Designing a minibinder for a Fic/DOC family protein

The target is a Fic/DOC family protein from Methanomethylovorans.

Target sequence: MYIVTADNIKDIHDEVIANSGGSPGVLIIGTLEHISFECNRKQRAFVKAAVALHGVVTMHPFFDGNKRTGLAIAYVILRSHGYELQAEEEDIIDFLLQVACYKVDLKGVEEWFRKSTVRA

Starting binder sequence: MLSEKLEKFYEKLKKRFRKEVEELMKKFGVSKKTRKFLEEVEEQEEDHFREQMSYLKSKGVSEEGIEEYVEVMLFNLLENLLEYVEYKEKQ

In silico complex, binder last:
């Protein structure tokens, strides 16, 4: 995924809710458009994935499933650029909670991806 | 720039947030490490919430819409803090 759209993020959210539960629905559409716009200004895989994860998790475009959706879209971006996320589930959960509590900024997310991915 | 109405709304919301965090720490008897984490979140939440409110105002969202969004954001933050405390205090 080299071009990120609001519809791409919504489709991934629909899949997340369908597969793992939770309440559907977009809380604020303008936030999805903002996140997609900022993603598309970045060419490097880790920065693009970090904008998507951090944006979805901290700006809450959806009523529910923002952490899961942010991870899912970031994973798709990384895979499209030849990277696989390689981290223990407990480390991923801890990281996502820290992002969601505003403890990790955009640069911190990028660094976490750099440490936690391998070439596929 | 936030209006006087939004400033008053946010100050009330901030007081609620701090009270809820104190109740969370009391309920779970949190460790020193977890207490520091919660205190750091309290220091950082205001800048984030104010940035989001200003952004939405710049996009023409009504003040009532901004208030509703920020209340959902606060609720979600409190849920994330609860999950963090439960996760860390089980370790």
């Amino acid at each position: 995924m080299y071009i990120v759209t609001a519809d791409n993020i919504k489709d991934i959210h629909d899949e997340v809710i369908a597969n793992s539960g939770g309440s559907p629905g977009v809380l604020i559409i303008g936030t999805l458009e903002h996140i997609s716009f900022e993603c598309n200004r970045k060419q490097r895989a880790f920065v693009k994935a970090a904008v998507a994860l951090h944006g979805v998790v901290t700006m809450h475009p959806f009523f529910d499933g923002n952490k899961r959706t942010g991870l899912a879209i970031a994973y798709v971006i990384l895979r499209s650029h030849g990277y696989e996320l390689q981290a223990e589930e407990e480390d991923i959960i801890d990281f996502l909670l820290q992002v969601a509590c505003y403890k990790v900024d955009l640069k911190g997310v990028e660094e976490w991806f750099r440490k936690s991915t391998v070439r596929a | 720039m936030l209006s006087e109405k939004l400033e008053k709304f946010y100050e009330k919301l901030k007081k609620r947030f701090r009270k809820e965090v104190e109740e969370l720490m009391k309920k779970f008897g949190v460790s020193k490490k977890t207490r520091k984490f919660l205190e750091e979140v309290e220091e950082q939440e205001e800048d984030h919430f104010r940035e989001q409110m200003s952004y939405l105002k710049s996009k023409g969202v009504s003040e009532e819409g901004i208030e509703e969004y920020v209340e959902v954001m606060l609720f979600n933050l409190l849920e994330n803090l609860l999950e963090y405390v439960e996760y860390k205090e089980k370790q």

All structures and outcomes here come from computation rather than measurement, and real binding may differ.

Problem: Rank the binder swap Lys88Glu against the starting design: which is predicted to bind more strongly?

Solution: The starting design, which remains the running best. Lys88, on the binder's third helix, forms a salt bridge with target Asp94. Glutamate puts a negative charge beside that aspartate, probably turning attraction into repulsion.

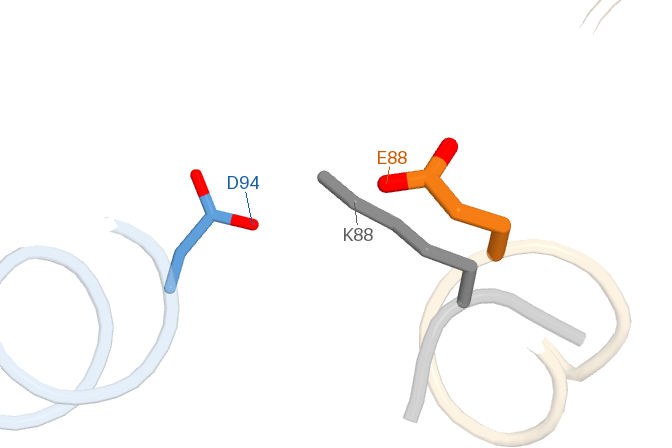
Lys88Glu beside target Asp94, with the old side chain gray, the new one orange and target residues blue. Dashes in these pictures mark polar contacts in a single prediction; some don't hold up in repeat predictions, and the text doesn't count them.

Problem: Would His48Val/Leu56Phe, both on the binder's second helix, be expected to mature affinity?

Solution: No, predicted affinity stays flat, and neither swap is kept. His48 rests against target Thr58 and Tyr102 and hydrogen bonds to the Thr58 backbone, whereas valine reaches only Tyr102. Phe56 meets target Ile28 as leucine does. The hydrogen bond seems dispensable, although the swaps could be offsetting each other.

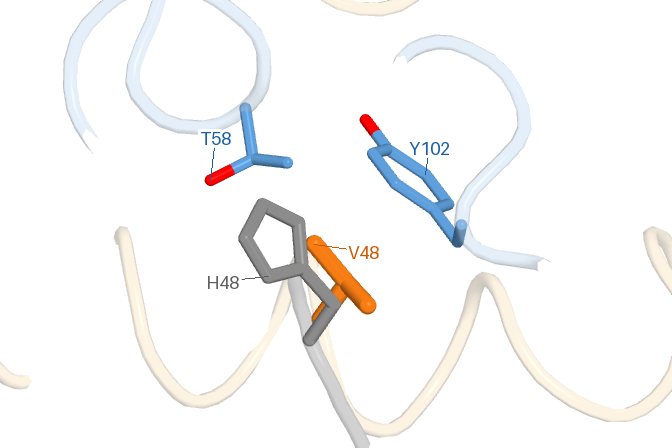
His48Val with target Thr58 and Tyr102.

Problem: Does Leu77Ala, on the third helix, make this a weaker binder in the prediction?

Solution: Yes, far weaker, so leucine stays. Leu77 lies against target Cys101 and Tyr102. With alanine, no reliable bound arrangement emerges, so its contacts cannot be described. A lone methyl group presumably leaves an important hydrophobic space unfilled.

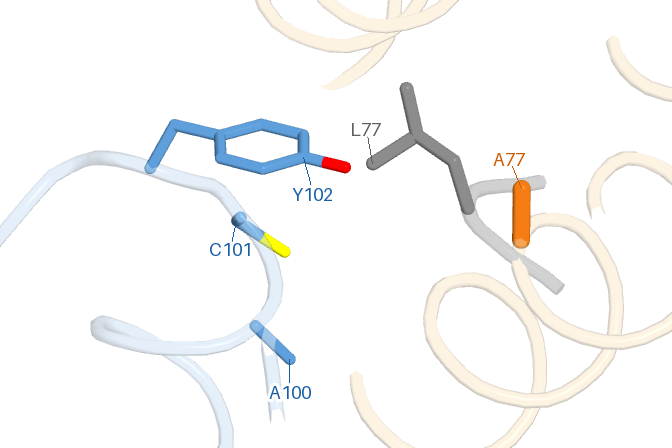
Leu77Ala with target Ala100, Cys101 and Tyr102.

Problem: Is the Gln52Met design, altered on the second helix, predicted to bind worse?

Solution: No, better, and it becomes the running best. Both side chains touch target Met59, but a flexible, nonpolar methionine probably suits that greasy neighbor better than an amide does. Binder Tyr55 now reaches Met59 too, and binder Tyr69 gains a hydrogen bond to the backbone of target His60, while binder Leu56 leaves target Ile28.

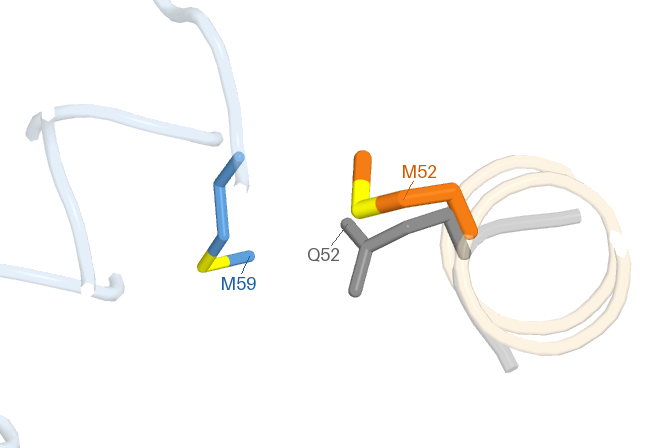
Gln52Met with target Met59.

Problem: Rank Tyr55Phe, on the second helix, against the running best: which has the stronger predicted binding?

Solution: The variant appears stronger and is carried forward alongside Met52. Either ring sits against target His34 and Met59, so the contacts say little about why. The tyrosine hydroxyl has no hydrogen bond with the target, and removing it may spare the cost of burying an unpaired polar group.

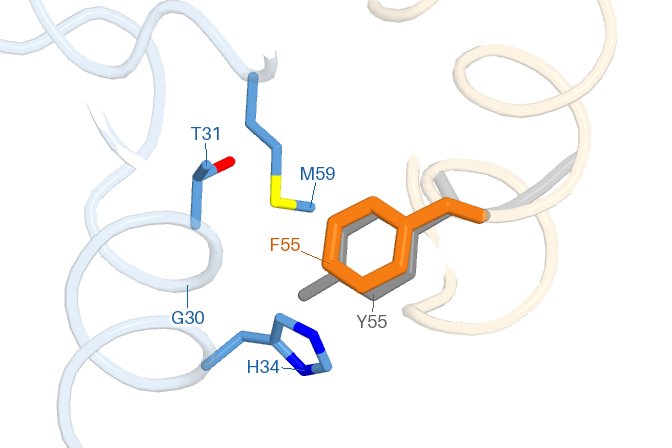
Tyr55Phe with target Gly30, Thr31, His34 and Met59.

Problem: Would Met52Lys count as a predicted affinity-maturing change?

Solution: No, it sharply erodes predicted affinity, and methionine stays. Lysine still touches target Met59, but brings a charge to a nonpolar partner. Binder Glu45 also loses target Tyr102, and binder Tyr69 loses a hydrogen bond to target Thr31. Together with the glutamine result, this suggests that position 52 favors a hydrophobic side chain.

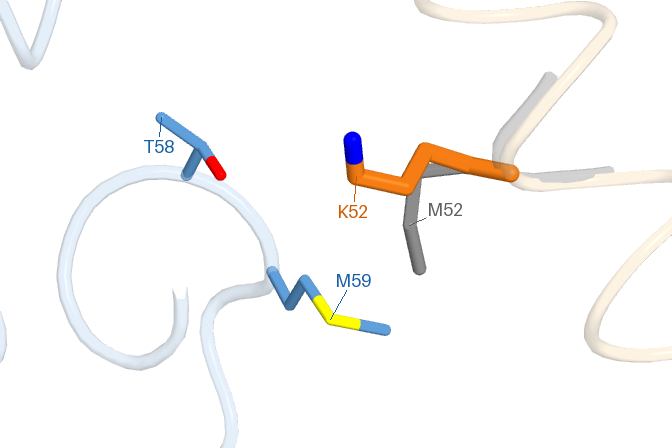
Met52Lys with target Thr58 and Met59.

Problem: Does Phe37Asp/Tyr69Leu, spanning the second and third helices, weaken modelled binding?

Solution: Yes, greatly, and both swaps are dropped. Phe37 covers target Cys101 and Lys103; aspartate makes a salt bridge with Lys103 but gives up Cys101. Tyr69 touches target Leu27, Ile28 and His60 and hydrogen bonds to Thr31 and the backbone of Met59 and His60. Leucine, lacking a hydroxyl, keeps only the contacts with Leu27 and Ile28. Either swap, or both, could be responsible.

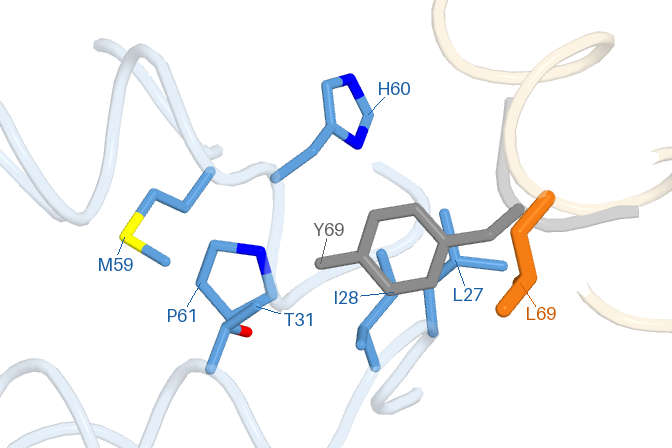
Tyr69Leu with target Leu27, Ile28, Thr31, Met59, His60 and Pro61.

Problem: Is the His48Tyr design expected to bind the target worse?

Solution: No, about equally, and His48 is retained. Tyrosine preserves the packing against target Thr58 and Tyr102 but not the hydrogen bond to the Thr58 backbone. As with valine, losing that bond has no evident cost, so this position seems tolerant.

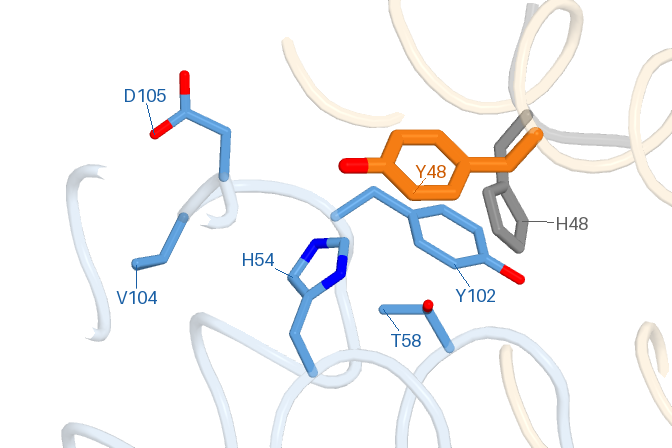
His48Tyr with target His54, Thr58, Tyr102, Val104 and Asp105.

Problem: Rank Leu77Phe against the running best: which should bind more strongly?

Solution: The running best, by a wide predicted margin, so it stands. Phenylalanine still meets target Cys101 and Tyr102, but binder Tyr69 loses its hydrogen bonds to target Thr31 and the His60 backbone. The rigid ring may be nudging the helix out of place. Since alanine also fares badly, this site seems to need leucine's size and shape.

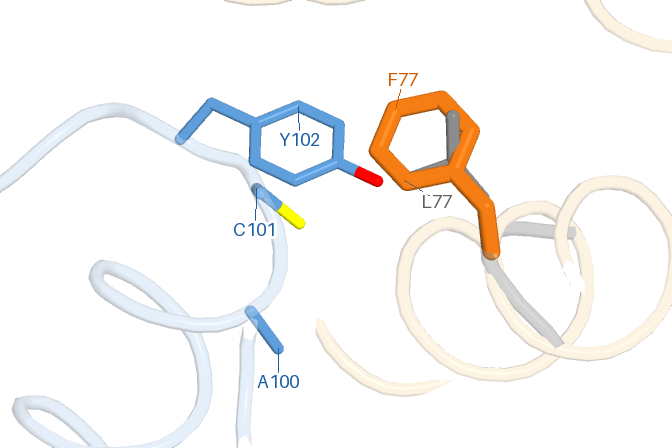
Leu77Phe with target Ala100, Cys101 and Tyr102.

Problem: Would Asn80Leu, on the third helix, be expected to mature affinity?

Solution: No, predicted affinity falls steeply, and the swap is discarded. Asn80 hydrogen bonds to target Lys67 and touches Ala100. Leucine spreads across target Lys67, Leu97, Ala100 and Cys101 but cannot accept a hydrogen bond. Binder Glu40 and Val41 also lose their packing against target Lys103, and binder Phe49 leaves Tyr102. The extra local contact apparently cannot replace a polar partner for Lys67.

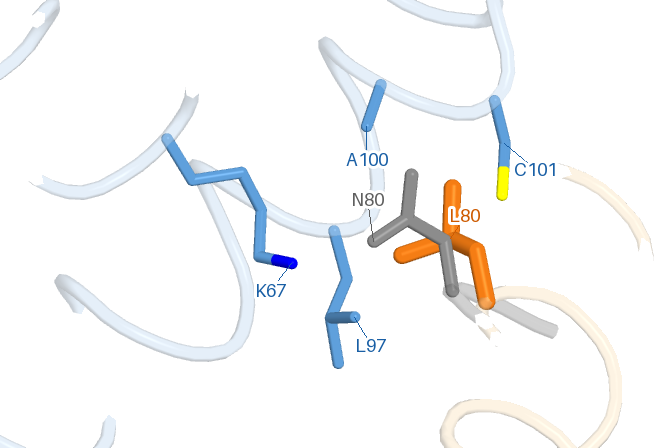
Asn80Leu with target Lys67, Leu97, Ala100 and Cys101.

Problem: Does Phe37Glu/Met73Asn, on the second and third helices, make this a weaker binder as modelled?

Solution: Yes, much weaker, and neither swap survives. Glu37 only grazes target Lys103 and abandons Cys101, while binder Glu40 and Val41 also let go of Lys103. Asn73 keeps methionine's contact with target His60 and adds a hydrogen bond to it. Both designs with an acid at 37 fare badly, which hints that the ring matters, but each carries a second swap.

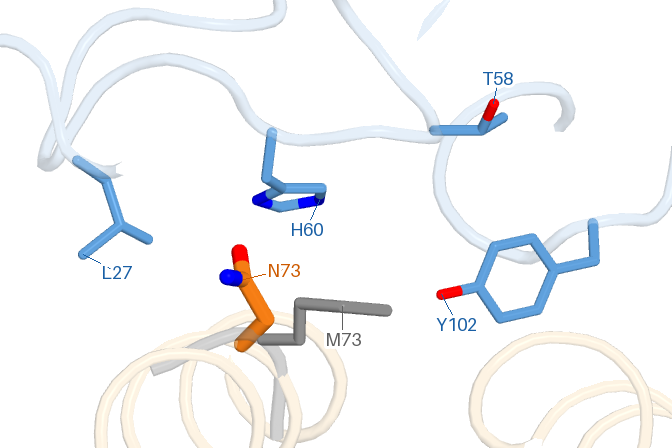
Met73Asn with target Leu27, Thr58, His60 and Tyr102.

Problem: Is Glu45Ala/Lys88Thr, again on the second and third helices, predicted to bind worse?

Solution: No, about equally, and the running best is unchanged. Ala45 touches target Tyr102 as glutamate does. Thr88 gives up the salt bridge with target Asp94 and finds no lasting partner. Unless alanine is compensating, the earlier cost of Lys88Glu probably owes more to repulsion than to the missing bridge.

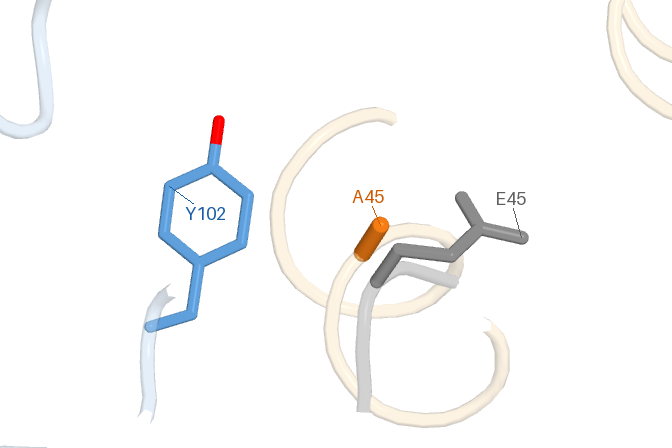
Glu45Ala with target Tyr102.

Problem: Rank Tyr87Ile, on the third helix, against the running best: which is the stronger binder in the prediction?

Solution: Neither; they look equivalent, and tyrosine stays. Tyr87 leans on target Asp94 and hydrogen bonds to the Glu90 backbone, whereas isoleucine merely brushes Ile93 and Leu97. Binder Tyr69 also loses its bonds to target Thr31 and the His60 backbone, so those losses alone probably do not explain the Leu77Phe result. This end of the helix seems forgiving.

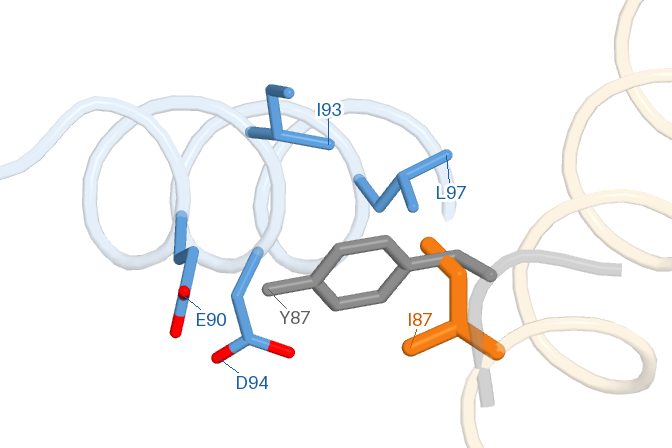
Tyr87Ile with target Glu90, Ile93, Asp94 and Leu97.

Problem: Would Val41Ser/Glu45Met, a turn apart on the second helix, be an affinity-maturing change in the prediction?

Solution: Yes, it raises predicted affinity, and both swaps enter the running best. Val41 simply touches target Lys103, but serine hydrogen bonds to it. Binder Gln44 and the backbone of binder Phe37 also gain hydrogen bonds to Lys103, while binder Glu40 loses its salt bridge there. Met45 has only a faint contact with target Tyr102, where glutamate packs steadily. The new bonds offer a plausible explanation, though this design cannot divide the credit between the swaps.

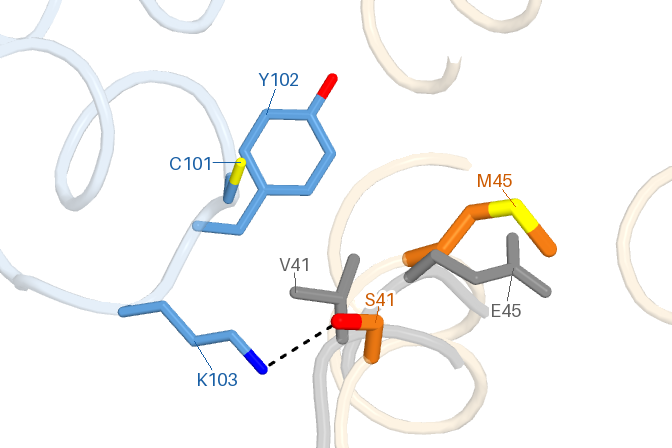
Val41Ser/Glu45Met with target Cys101, Tyr102 and Lys103.

Problem: Does Ser41Ile weaken predicted binding?

Solution: Yes, it is predicted to be weaker, and serine is kept. Isoleucine lies against target Cys101 and Lys103, and binder Glu40 regains its salt bridge, but the hydrogen bonds to Lys103 from position 41, Gln44 and the Phe37 backbone all vanish. With Met45 held constant, this suggests that a small hydroxyl side chain organizes the site in a way that branched hydrophobic ones do not.

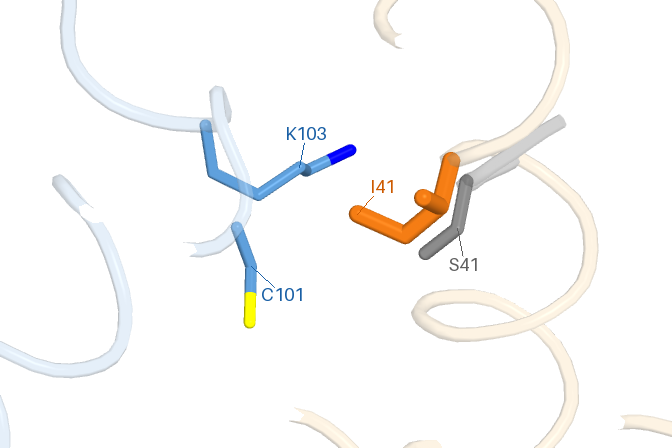
Ser41Ile with target Cys101 and Lys103.

Problem: Is the Glu4Pro design, altered on the first helix, expected to bind worse?

Solution: No, about equally, and the swap is not adopted. Neither residue has a sustained contact with the target. Proline often disrupts helices, but is probably tolerated so close to the start of one.

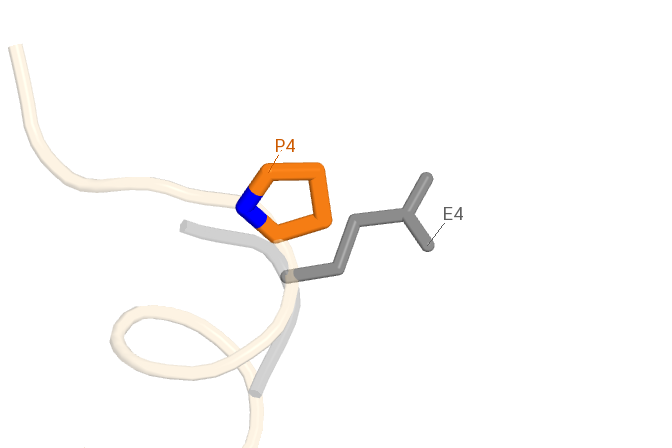
Glu4Pro, with no target residue near enough to be drawn.

The best design overall carries Val41Ser/Glu45Met/Gln52Met/Tyr55Phe. It is predicted to bind far better than the starting design, and its interface is modelled with confidence.

Final binder sequence: MLSEKLEKFYEKLKKRFRKEVEELMKKFGVSKKTRKFLEESEEQMEDHFREMMSFLKSKGVSEEGIEEYVEVMLFNLLENLLEYVEYKEKQ

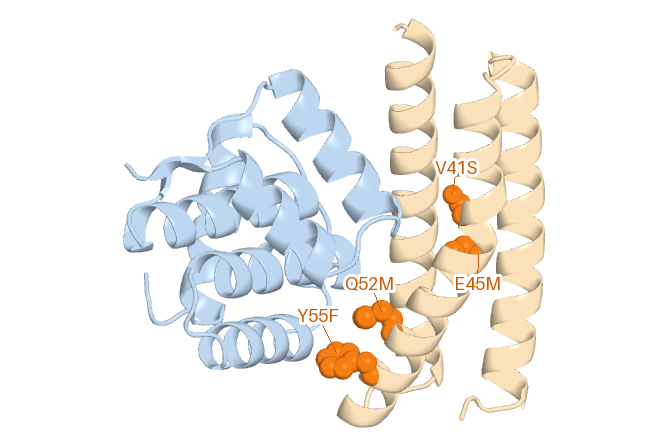
The final complex, with the target pale blue, the binder pale orange and the side chains that differ from the start as orange spheres.

What, then, does this target want from a binder? The predictions favor nonpolar side chains of fitting shape at its hydrophobic patches: binder Leu77 against target Cys101 and Tyr102, and binder Met52 and Phe55 around target Met59. They favor neutral hydrogen-bonding partners for the target's lysines, with binder Asn80 at Lys67, and binder Ser41, supported by Gln44 and the Phe37 backbone, at Lys103. The aromatic binder residues Phe37 and Tyr69 look worth keeping, though neither is tested alone.

Binder positions 45, 48 and 87 appear more forgiving, as does 88 provided it does not present a negative charge to target Asp94. The predictions argue against alanine or phenylalanine at 77, lysine at 52, and branched hydrophobic side chains at 41 or 80, where touching more of the target does not make up for lost hydrogen bonds.